# Substitutions in a minibinder against the MPN domain of VV1_0825

A leucine at the end of a helix, its hydrophobic side chain lying between two nearby aspartates, is the most distinctive residue of this site. It belongs to the target, the MPN domain of the UPF0758 protein VV1_0825 from Vibrio vulnificus.

Target sequence: ALTSPQHTKLYLSSMLRDRHREAFYVLFLDNQNRVIKDEVMFEGTIDAASVYPREVVKRALHYNAAALILAHNHPSGVAEPSQADRRITRRLSDALGLVDIRVLDHFVVGDGEVVSFAERGWI

Starting binder, 91 residues: NNNDNDSGGVRLSVNQQMRMVRKLIALLEAAESEEELDSIIDQARIIAGVVGMPRLKSVLRSVAREIARGRNERALAILRAFYRDLEREAQ

Every structure and outcome here was predicted by computation, and none came from an assay.

At the start, the binder's first helix laid Met20 and Lys23 against that leucine, target Leu98, while binder Arg19 and Lys23 formed salt bridges with target Asp100. From the second helix, Ile46, Ile47 and Val50 covered target Arg54, Val57, Lys58 and Ala95. Each round modified the best design so far, called the parent, and was compared with it.

## Round 1: P54L

Binder Pro54, in helix 3, had no lasting contact with the target. With leucine there, the design ranked about the same, and the substitution was dropped. Leucine usually suits a helix better than proline, but it did not engage the target either.

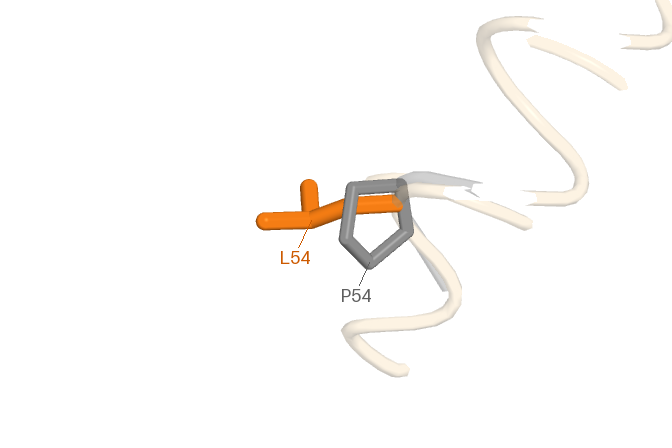
P54L, with the old side chain gray and the new one orange; target residues are blue in close-ups, but none is near enough to appear here. Dashes in these pictures mark polar contacts in a single prediction; the text counts only contacts that most of the models share.

## Round 2: G8N and A81D

Neither binder Gly8, in the N-terminal loop, nor Ala81, in helix 4, touched the target consistently. The pair was predicted to leave binding essentially unchanged and was not kept. Both new residues stayed off the interface. Binder Asp4 paired with target Lys58 but also approached the like-charged target Glu55, so those effects may have cancelled.

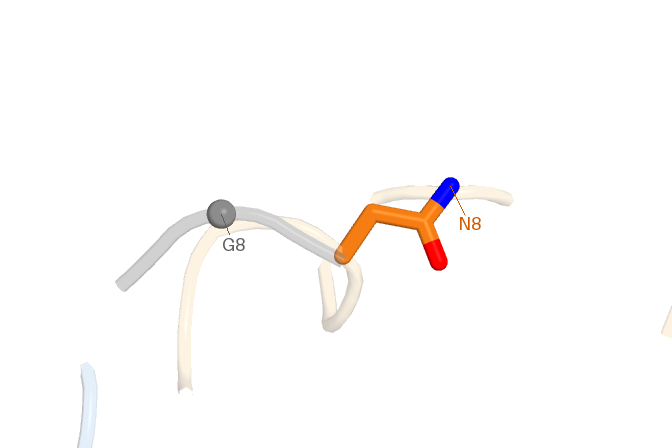
G8N, with no target residue close enough to draw.

## Round 3: M20V

Binder Met20, in helix 1, rested against target Leu98. Valine was expected to enhance affinity greatly, and this design became the parent.

Val20 kept that contact. Binder Leu27 and Ile47 now reached target Leu98 too, and binder Gln43 met target Ala95, although binder Lys23 lost its hydrogen bond to the backbone of target Gly97. In this background, the shorter side chain may have let both helices settle more closely around the leucine.

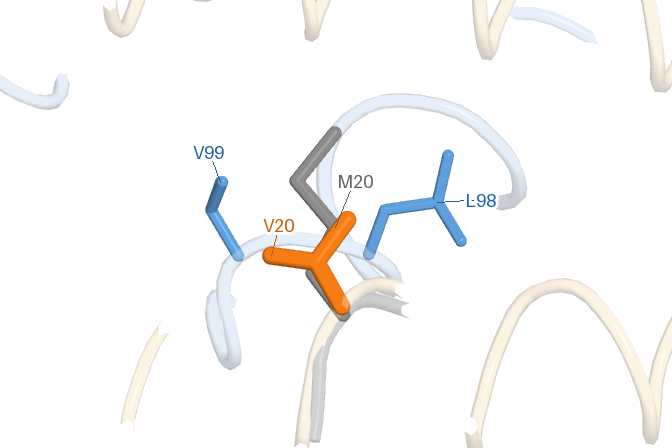
M20V beside target Leu98 and Val99.

## Round 4: D6Q, K23R and L24D

In the parent's loop, Asp6 formed a salt bridge with target Lys58. In helix 1, Lys23 touched target Leu98 and paired with Asp100, while binder Leu24 grazed Leu98. The triple substitution ranked far worse and was discarded.

The binder could no longer be placed reliably, so there were no new contacts to read. A carboxylate at position 24 would be costly to bury beside a leucine, which makes L24D a plausible cause, but the other two substitutions also altered salt-bridging residues.

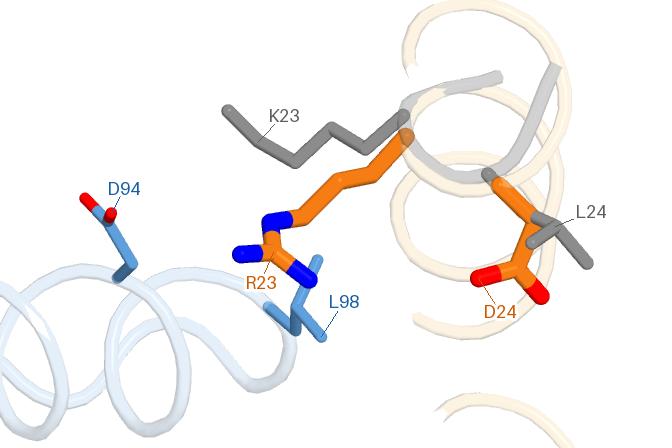
K23R and L24D near target Asp94 and Leu98, with the old binder superimposed on the new pose.

## Round 5: E36Q

Binder Glu36, in helix 2, made a salt bridge with target Arg90. Removing its charge was expected neither to help nor to hurt, and the parent stayed. Gln36 only brushed the arginine, binder Val20 lost target Leu98, and the N-terminal loop picked up target His62 and Lys58. The salt bridge was probably dispensable, as exposed ion pairs often are.

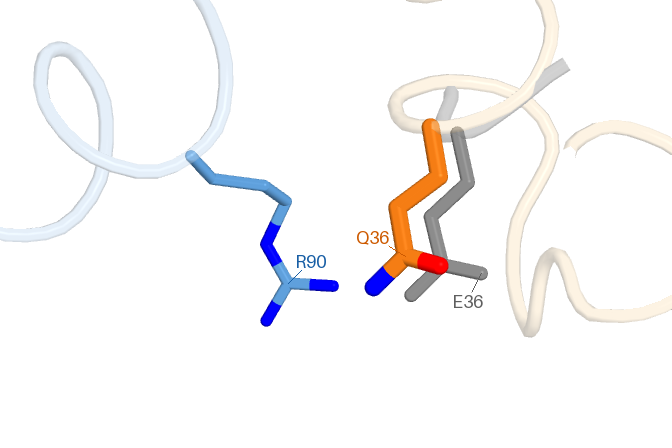
E36Q next to target Arg90.

## Round 6: Q17K

Although it sat in helix 1, binder Gln17 had no regular partner on the target. Lysine ranked level with the parent and was not adopted. Lys17 found no partner either, which likely explains why the added charge mattered so little.

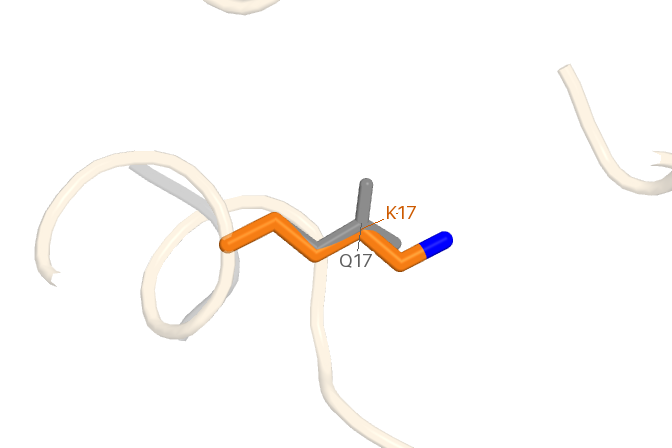
Q17K, with no target residue within drawing distance.

## Round 7: N5E

Binder Asn5 lay in the N-terminal loop without a stable target contact. Glutamate was predicted to make little difference to binding, so the parent was retained. Both Glu5 and binder Asp4 came to lie against target His62, but contacts from a presumably flexible tail may barely repay the cost of ordering it.

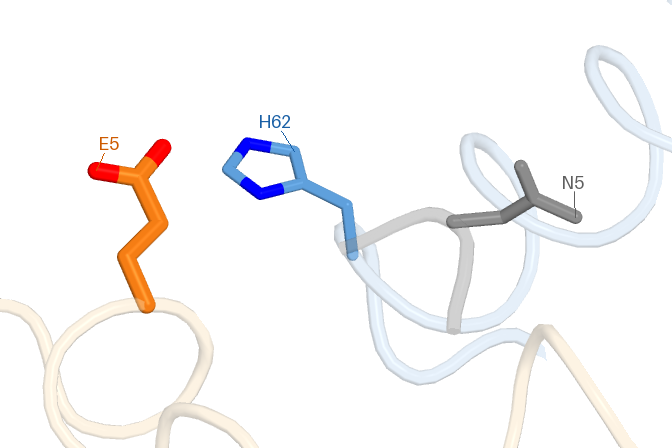
N5E and target His62, with the old binder overlaid on the new pose.

## Round 8: S33T, I47A and P54L

Binder Ile47, in helix 2, touched target Val57, Ala95, Leu98 and Val99. Binder Ser33, in a loop, and Pro54 were off the interface. Together the substitutions were predicted to improve binding, and all three were carried forward.

Ala47 retained only target Leu98, while Thr33 and Leu54 made no lasting contacts. Elsewhere, binder Lys23 regained its hydrogen bond to target Gly97, Gln43 reached target Asp94, and Ile46 reached target Pro53. Less bulk at position 47 may have let the neighbours seat better. However, I47A was never tried alone, so the gain belongs to the combination.

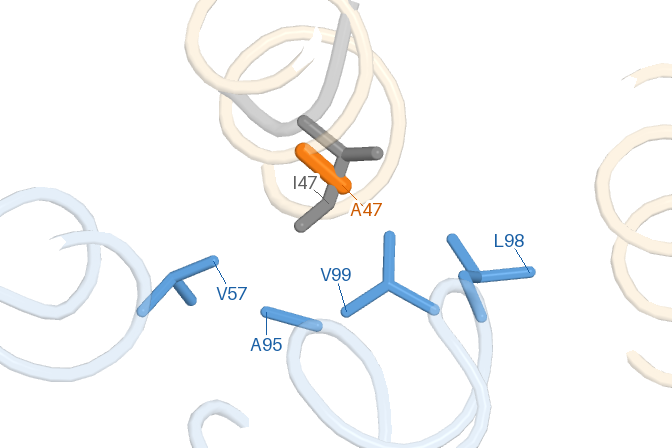
I47A among target Val57, Ala95, Leu98 and Val99.

## Round 9: R69A

Binder Arg69, in helix 3, did not engage the target. The alanine variant ranked alongside the parent and was set aside. Ala69 was equally uninvolved, and although binder Val10 slipped off target Leu61, the arginine appeared to be unnecessary.

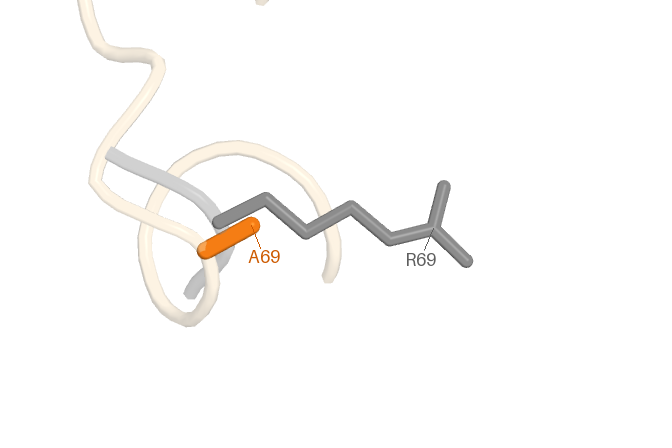
R69A, with no target residue near enough to show.

## Round 10: A44I

Binder Ala44, in helix 2, made glancing contact with target Leu98. Isoleucine was expected to leave affinity about where it was, and it was not kept.

Ile44 had no persistent contact, and the binder shifted. Its Gly8, Val10 and Leu12 engaged target Lys58 and Leu61, while its Leu27 left target Asp94 and Leu98, and its Lys23 lost the bond to target Gly97. Gains in the loop may have balanced losses in helix 1.

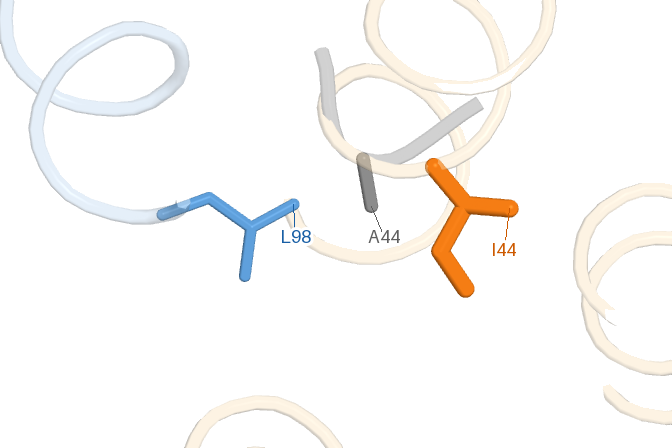
A44I near target Leu98.

## Round 11: V20F and A44F

Binder Val20 leaned on target Leu98, which binder Ala44 only skimmed. The two phenylalanines were predicted to impair binding and were rejected.

Phe20 reached target Leu98 and Val99, but Phe44 found no steady partner. The binder moved, gaining loop contacts with target Lys58 while losing the salt bridge from its Arg19 to target Asp100 and the packing of its Leu27. The rings may have been too bulky together, though their separate effects are unknown.

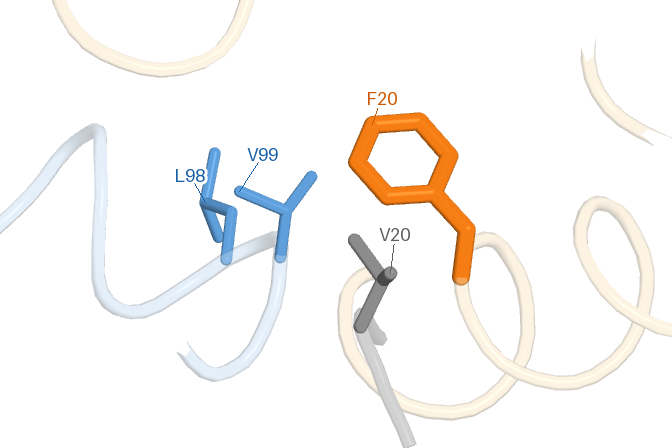
V20F beside target Leu98 and Val99.

## Round 12: Q43L and R69A

Binder Gln43, in helix 2, lay against target Arg91, Asp94 and Ala95, whereas binder Arg69 was outside the interface. This pair was expected to reduce affinity sharply, and the parent stood.

Leu43 touched target Pro53 instead, binder Ile46 lost that proline, and binder Val20 and Leu27 lost target Leu98 and Asp94, respectively. Because R69A alone had been neutral in the same parent, Q43L was the likely cause. A polar amide probably fits between an arginine and an aspartate better than a branched hydrocarbon does.

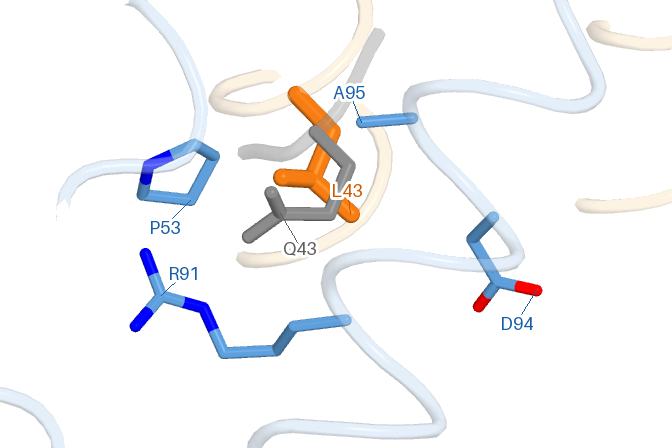
Q43L with target Pro53, Arg91, Asp94 and Ala95.

## Round 13: V20M

This substitution returned binder Val20, still against target Leu98, to the original methionine. The ranking hardly moved, and valine stayed in the parent.

Met20 touched Leu98 as well, while binder Lys23 lost it and binder Asp6 hydrogen-bonded to target His62. Valine's large advantage in round 3 therefore seemed to depend on context. Perhaps methionine was easier to accommodate once binder Ile47 had become alanine.

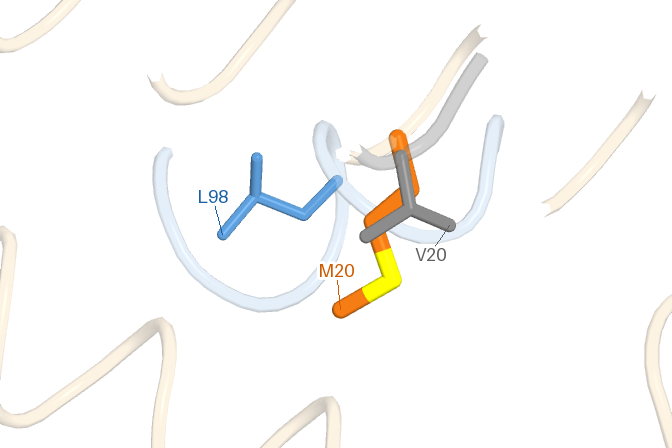
V20M next to target Leu98.

## Round 14: V20Y and Q43D

The parent's Val20 contacted target Leu98, and its Gln43 contacted target Arg91, Asp94 and Ala95. Replacing both was expected to hurt badly, and the variant was abandoned.

No trustworthy arrangement of the complex emerged. Tyrosine may have crowded the leucine, or Asp43 may have been repelled by target Asp94. This round could not separate the two.

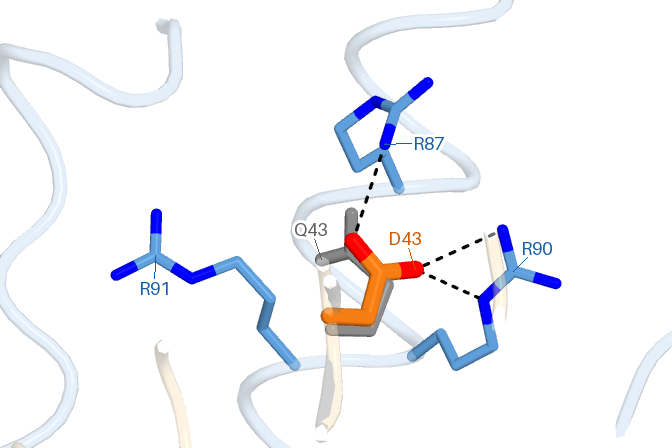
Q43D with target Arg87, Arg90 and Arg91, the old binder laid over the new pose.

## Round 15: V20M and L56A

Binder Val20 sat against target Leu98, and binder Leu56, in helix 3, had no sustained target contact. The double substitution ranked higher and became the parent.

Met20 only grazed Leu98, and Ala56 stayed off the target. The binder shifted so that its Gly8, Val10 and Leu12 met target Lys58 and Leu61, while its Leu27 lost target Asp94 and Leu98, and its Gln43 lost target Arg91. Since V20M alone had been neutral, L56A appeared to make the difference, at least alongside Met20, perhaps by changing the binder's internal packing. Similar loop contacts brought no gain in round 10, so the contacts alone do not explain the result.

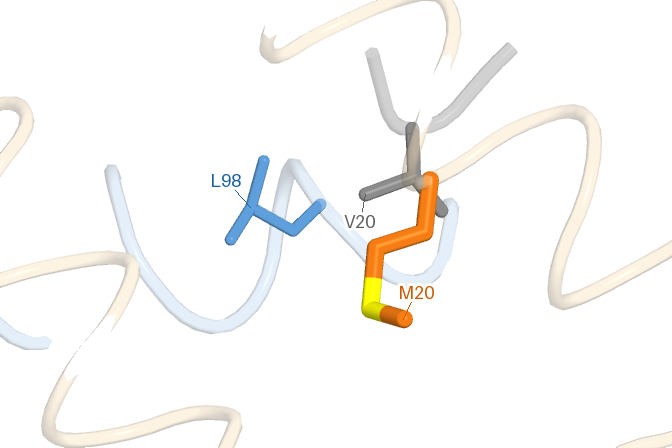
V20M, this time made together with L56A, near target Leu98.

## The best design and what the target wants

The design from round 15 was the best overall and ranked far better than the start. It carried S33T, I47A, P54L and L56A, with position 20 back at methionine, and its interface was predicted with confidence.

Final sequence: NNNDNDSGGVRLSVNQQMRMVRKLIALLEAAETEEELDSIIDQARIAAGVVGMLRAKSVLRSVAREIARGRNERALAILRAFYRDLEREAQ

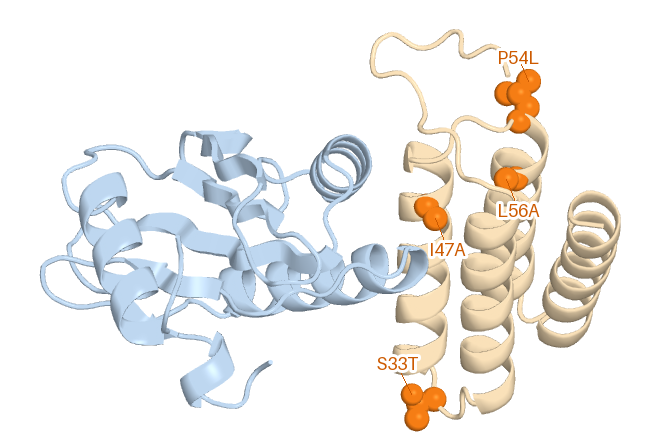
The whole final complex, with the target pale blue, the binder pale orange and the side chains that differ from the start as orange spheres.

The predictions favor a binder that covers the target's hydrophobic patch with aliphatic side chains and meets the charged rim with polar ones. In the final model, binder Lys23 and Leu24 covered target Leu98, Ile46 lay on target Pro53, Arg54 and Ala95, and Val50 lay on target Arg54, Val57 and Lys58. The binder's loop extended this surface, with Val10 and Leu12 on target Leu61 and the Gly8 backbone bonded to target Lys58.

At the rim, binder Arg19 and Lys23 paired with target Asp100, and Lys23 also bonded to the target's Gly97 backbone. Binder Asp42 paired with target Arg91, while Ser39 and Gln43 met target Asp94. Many of these positions were never varied, so their roles rest on the model alone.

Among those that were varied, the predictions favor a neutral, polar glutamine at binder position 43 and valine or methionine at 20, depending on the neighbours. Alanine at 47 and 56 was favored in the combinations tried. The predictions argue against leucine at 43 and, less certainly because other substitutions came along, against aromatic rings at 20 and aspartate at 24 or 43. Extra contacts from the tip of the binder's N-terminal tail brought no predicted benefit.